Shaping a nanobody against an anti-sigma factor antagonist

A tyrosine sits in a loop of this bacterial anti-sigma factor antagonist, just ahead of a helix. Around it lies a binding site of leucines and isoleucines, edged with aspartates and lysines.

The target: MLPPLKDPQKTGDIIMDITVNQEGKTITIKVNGDIDENGAEMLKAQFGRLNLTTIKDVIIDFSNVHYIGSSGIGKLLLFYKNIAVNGGSITIVNTQDTVYSLFQELKLNSILTIQRV

The starting nanobody: QVQLQESGGGLVQAGGSLRLSCAASGNISSFFLIGWYRQAPGKERELVASITSDGIEIYADSVKGRFTISRDNAKNTVYLQMNSLKPEDTAVYYCAAIPQSGFLRSYPRDGIRIYWGQGTQVTVSS

Co-folded model of the target and the binder:
């Protein structure tokens, strides 16, 4: 069995991808795949490309996220702080029960606006 | 297996300050989150402030600008500096620590381990 063909998104062992749509001052970020250590770095890089002074609302779609680790949660918390300082908001939507319950147990649902499917 | 001991609570007049300490029996740099929660009578326990293993500080909106979390890894101690205290800050304050390893791929099956201190009372009088 041959190894998989090289995939541009897999050059760094990354199987997650991120889709970004902007409509005015609203940005929707859809995360497709699990947010492990590599996925957290991809999120950080994507967040770093945003001009937070011109964005009012960020919507992060977790419909295809079945796992998030501590690094991913840390990047979300950092981004939350940065957008809030600039007067913006962040909402995590379509969160599956497992990830939603994780945020509830951590009591992070009082800091992050998180909505389940 | 981790023990957390809070200290520094007490009675203070509105506008005053207190500093809470949480001494941990383990290496606090190994936790994903360590910080402070509070519970007022008849209310659910809520997050006040916490700090991640990489030093990201988060605060509830109700305490931003007034409370500062910090840690001293050499002493395995986390602090909460509480300034400009209000009667609404009256609660039992709990130190809590969440290990990084406790919620990885095993989360749905094994849950999350949260270590709690015994709590310290903070009372802010008018």

All structures and effects here come from computed predictions, and none is measured. Numbering runs sequentially along each chain, with no antibody scheme. Each design mutates the parent, the best nanobody so far.

The first design pairs Y59V with R105G. The binder's Tyr59 grazes target Ile111, while its Arg105, in CDR3, forms a salt bridge with target Asp34 and rests on Tyr67, that loop tyrosine. The predicted grip loosens. Val59 still grazes Ile111, but glycine cannot replace the salt bridge, a plausible cause, though the mutations are not separated.

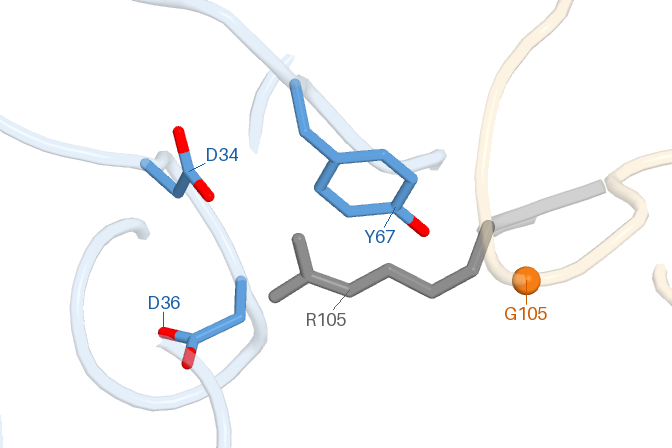
R105G beside target Asp34, Asp36 and Tyr67, with the old side chain gray, the new one orange and the target's residues blue. Here and below, any dashes link polar atoms that lie close in one sampled model; the discussion ignores those that don't recur across predictions.

Y107M replaces a CDR3 tyrosine that lies against target Thr98, Ser101, Leu102 and Glu105 and hydrogen-bonds to the backbone there. The modelled hold is essentially unchanged, and the parent stays. Methionine makes no lasting contact, so the tyrosine may matter less than it appears.

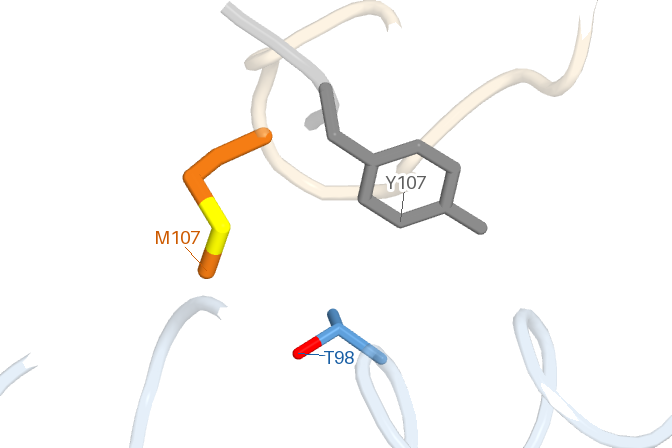
Y107M near target Thr98, with the old binder laid onto the new pose.

I56W changes a CDR2 isoleucine that touches target Leu78. Predicted binding falls far below the parent's. The complex cannot be placed reliably, leaving no contacts to interpret, but tryptophan may be too bulky against this helix.

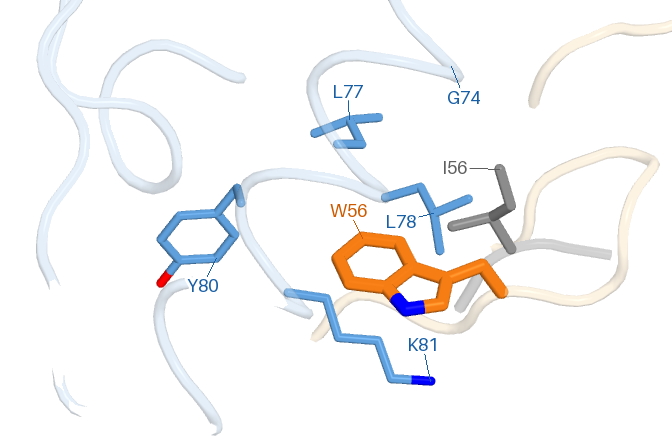
I56W with target Gly74, Leu77, Leu78, Tyr80 and Lys81.

I56V shortens the same isoleucine by one carbon. The computed grip tightens, and this becomes the parent. Valine reaches target Leu77, Leu78 and Lys81, and the binder's Ile58 meets target Ile111. A smaller side chain probably lets CDR2 settle closer.

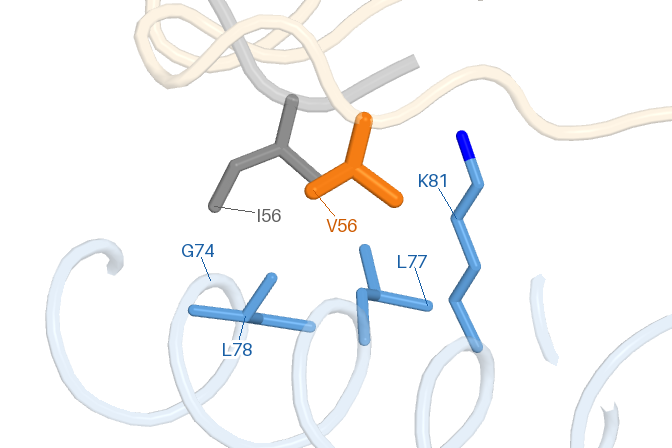
I56V with target Gly74, Leu77, Leu78 and Lys81.

L33M and G102S alter positions in CDR1 and CDR3 that have no consistent contact. The predicted hold tightens, and both are carried forward. Met33 reaches target Leu108, perhaps because its flexible chain extends farther than leucine's. The binder's Ser102 makes no lasting contact, though it could affect loop shape, so the credit is unresolved.

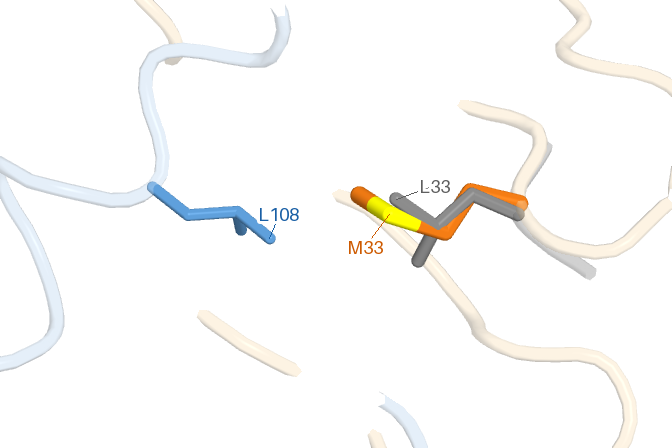
L33M beside target Leu108.

P108Y replaces a CDR3 proline that brushes target Thr98. Modelled binding is level with the parent, which stays. The tyrosine rests on Thr98 and hydrogen-bonds to the backbone of target His66. However, the binder's Met33 leaves target Leu108 and its Arg105 loses a salt bridge to target Asp36, so gains and losses may cancel.

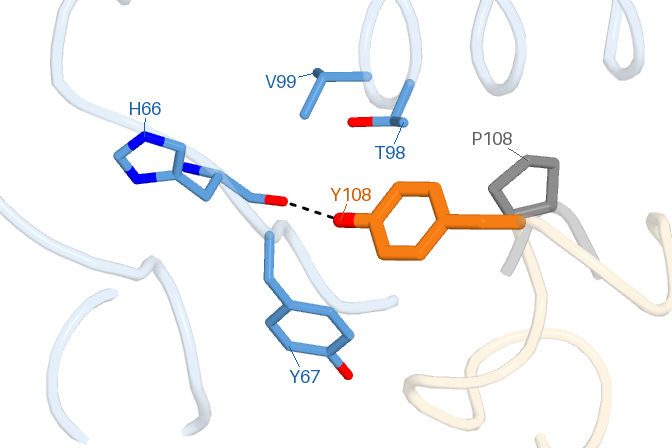
P108Y with target His66, Tyr67, Thr98 and Val99.

Y59W and P108D revisit the binder residues that skim target Ile111 and Thr98. The predicted grip neither tightens nor loosens, and neither is kept. Trp59 only skims target Lys81 and Ile111, while Asp108 lies against Thr98. Both positions seem tolerant in this parent.

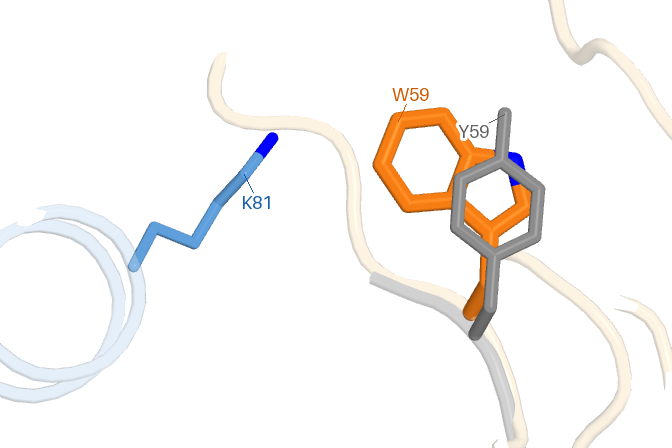
Y59W near target Lys81.

Next come F103L and R105E. The binder's Phe103 covers target Gly69, Ser70, Ile73, Leu102 and Leu106, and its Arg105 pairs with target Asp34 and Asp36. The computed hold loosens sharply. Leu103 covers less, and Glu105 makes no lasting contact. Repulsion between glutamate and the aspartates is a likely contributor.

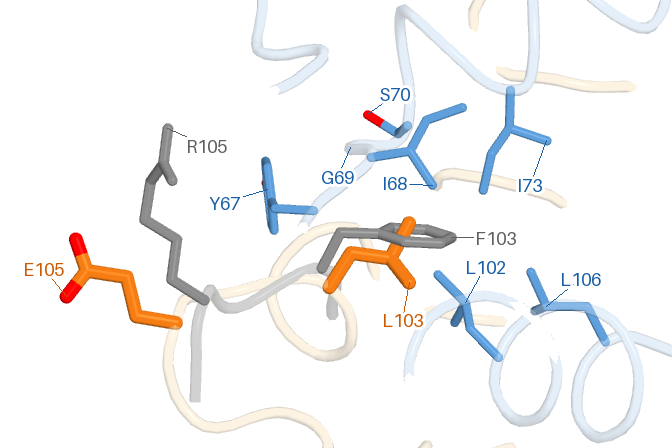
F103L and R105E, with target residues including Tyr67, Ser70, Ile73 and Leu102.

F103S with P108Y changes that same well-connected phenylalanine and the proline near target Thr98. Predicted binding improves, making this the parent. Ser103 has no steady contact, but the binder's Tyr108 now lies against target Tyr67, Thr98 and Leu102 and hydrogen-bonds to the Ile68 backbone. The binder's Ser101 also hydrogen-bonds to target Ser70. Since P108Y alone changed little, removing the phenylalanine probably lets CDR3 rearrange and seat the tyrosine.

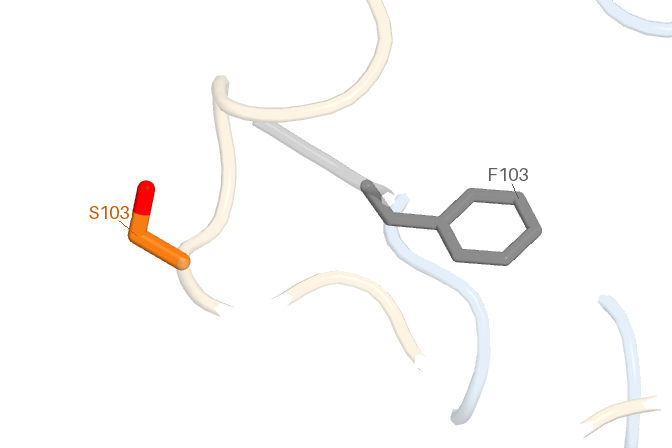
F103S, with the old binder laid onto the new pose and no target residue close enough to draw.

F32L and Y108G replace the CDR1 phenylalanine on target Ser70, Ile73 and Gly74, and the newly seated tyrosine. The modelled grip loosens greatly. Leu32 keeps Ser70 and Ile73, Gly108 loses contact, and the pose shifts, shedding hydrogen bonds to Ser70. Losing both rings probably leaves too little to brace the loops.

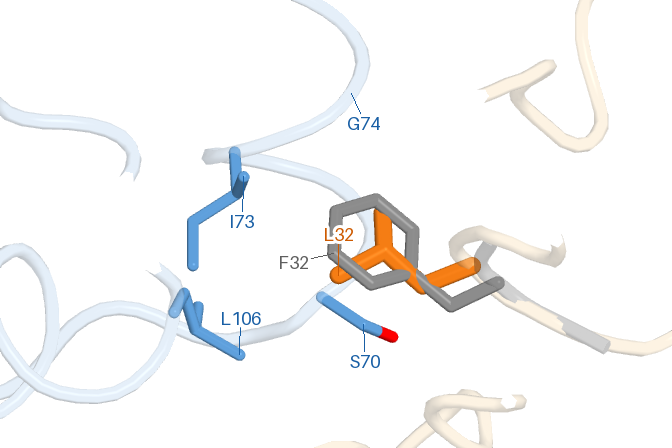
F32L with target Ser70, Ile73, Gly74 and Leu106.

F32Y and V56Y put tyrosines in place of that phenylalanine and the valine on target Leu78 and Lys81. The predicted hold is much weaker. Tyr32 hydrogen-bonds to the target's Ile68 backbone and Tyr56 meets target Gly74, Leu77 and Leu78. But the binder shifts, and its Met33, Leu47 and Ile58 lose hydrophobic contacts. Added bulk may be levering it out of position.

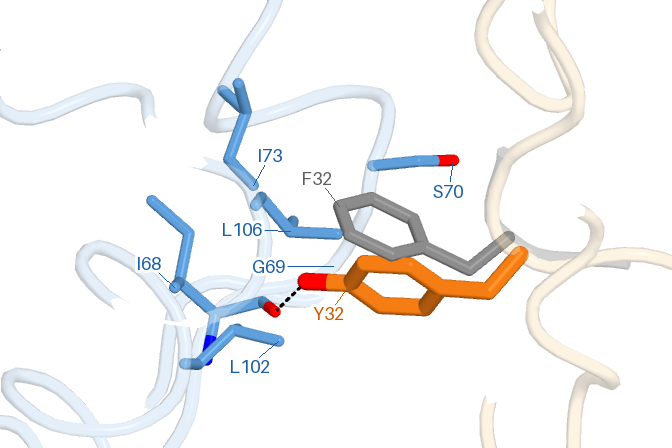
F32Y with target Ile68, Gly69, Ser70, Ile73, Leu102 and Leu106, the old binder laid onto the new pose.

D54T and I114L change a CDR2 aspartate salt-bridged to target Lys75 and an isoleucine that brushes target Glu105. Computed binding drops far below the parent's. Leu114 behaves much like isoleucine, whereas Thr54 loses contact and CDR3's hydrogen bonds to target Ser70 disappear. The missing charge is the likelier culprit, though it is not tested alone.

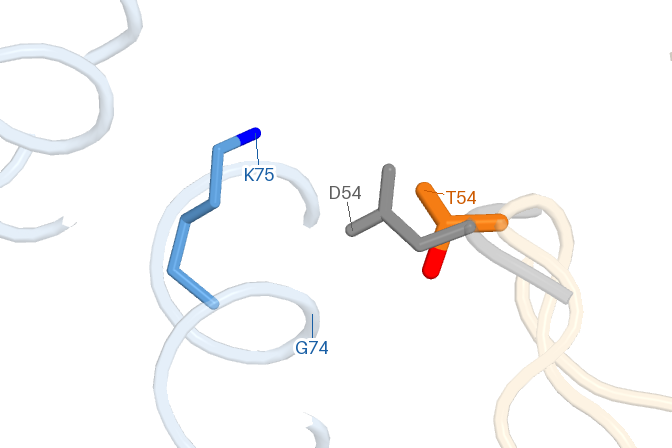
D54T near target Gly74 and Lys75.

T52A and R105Y replace a threonine grazing target Leu77 and the arginine, which in this parent rests on target Tyr67. The predicted grip loosens markedly. Ala52 loses contact, Tyr105 turns to target Leu5 and Pro8, and the binder's Phe32 and Val56 lose some packing. Either mutation could be disturbing the fit along the helix.

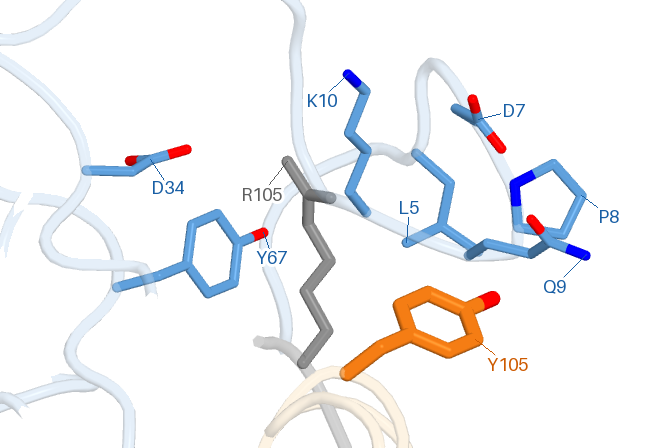
R105Y with target residues including Leu5, Pro8, Asp34 and Tyr67.

In L104Q with Y108L, the original leucine touches target Asp34, Asp36, Tyr67 and Ile68, and the tyrosine spans target Tyr67, Thr98 and Leu102. The modelled hold is about the same, so the parent stays. Gln104 loses contact, but the binder's Leu108 still meets Tyr67 and Leu102, and its Tyr107 picks up Tyr67. Hydrophobic cover here may matter more than which side chain supplies it.

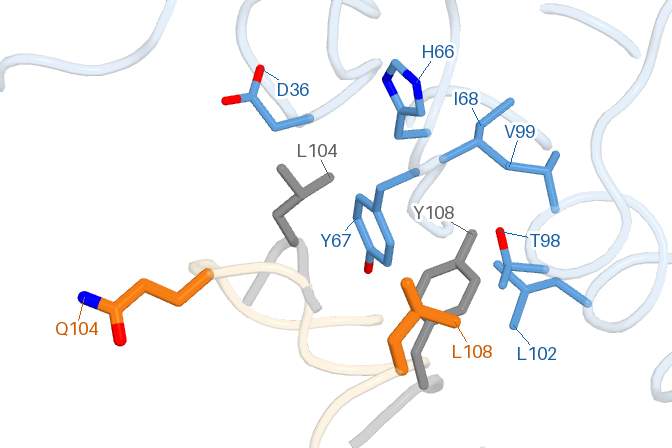
Y108L and L104Q, with target residues including Asp36, Tyr67, Thr98 and Leu102.

V56Y and I58G change the valine on target Leu78 and Lys81 and the isoleucine on target Leu77 and Ile111. Predicted binding is weaker than the parent's. Tyr56 hydrogen-bonds to target Lys44 and meets Gly74, Lys75 and Leu78, but Gly58 scarcely reaches its former partners. Bulk at one position and a gap at the other could both contribute.

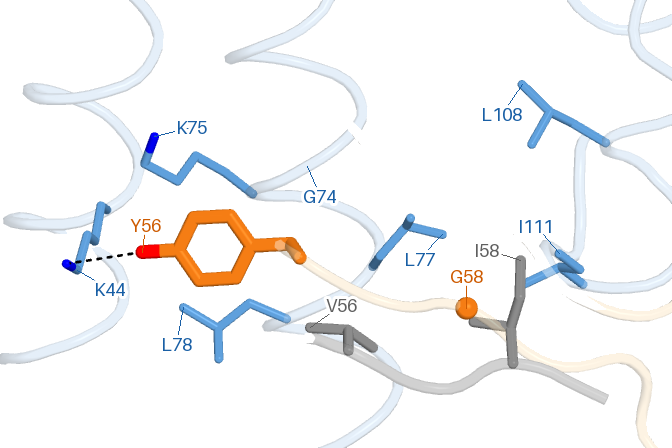
V56Y and I58G, with target residues including Lys44, Leu77, Leu78 and Ile111.

The best design carries L33M, I56V, G102S, F103S and P108Y. It is predicted to bind far better than the start, with a confidently modelled interface.

Its sequence: QVQLQESGGGLVQAGGSLRLSCAASGNISSFFMIGWYRQAPGKERELVASITSDGVEIYADSVKGRFTISRDNAKNTVYLQMNSLKPEDTAVYYCAAIPQSSSLRSYYRDGIRIYWGQGTQVTVSS

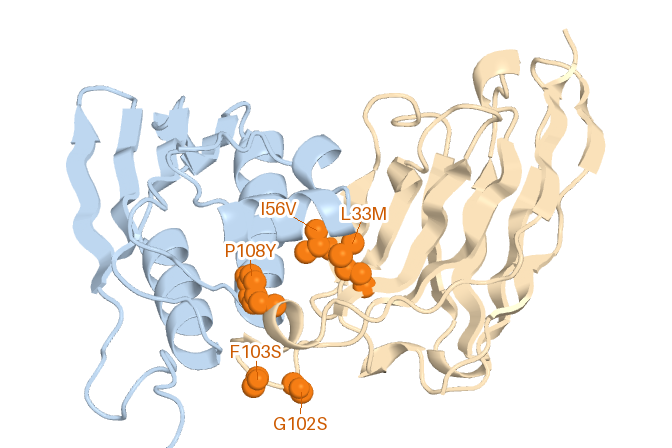
The whole final complex, target pale blue and binder pale orange, with side chains that differ from the start as orange spheres.

Against this target, the predictions favor a close, mostly hydrophobic fit. The binder's Phe32 covers target Ile73, a compact Val56 sits on Leu78, Ile58 spans Leu77 and Ile111, and Met33 reaches target Leu108. In CDR3, they favor a small residue at 103 together with tyrosine, or perhaps leucine, at 108 to cover target Tyr67 and Leu102, while the binder's Gln100 and Ser101 hydrogen-bond to target Ser70.

They also favor keeping the binder's Asp54 opposite target Lys75 and its Arg105 beside Tyr67, although that evidence comes from paired mutations. The choices to avoid are aromatic bulk at binder position 56 and, less certainly, glycine at 58 or 108 and negative charge at 105, near the target's aspartates.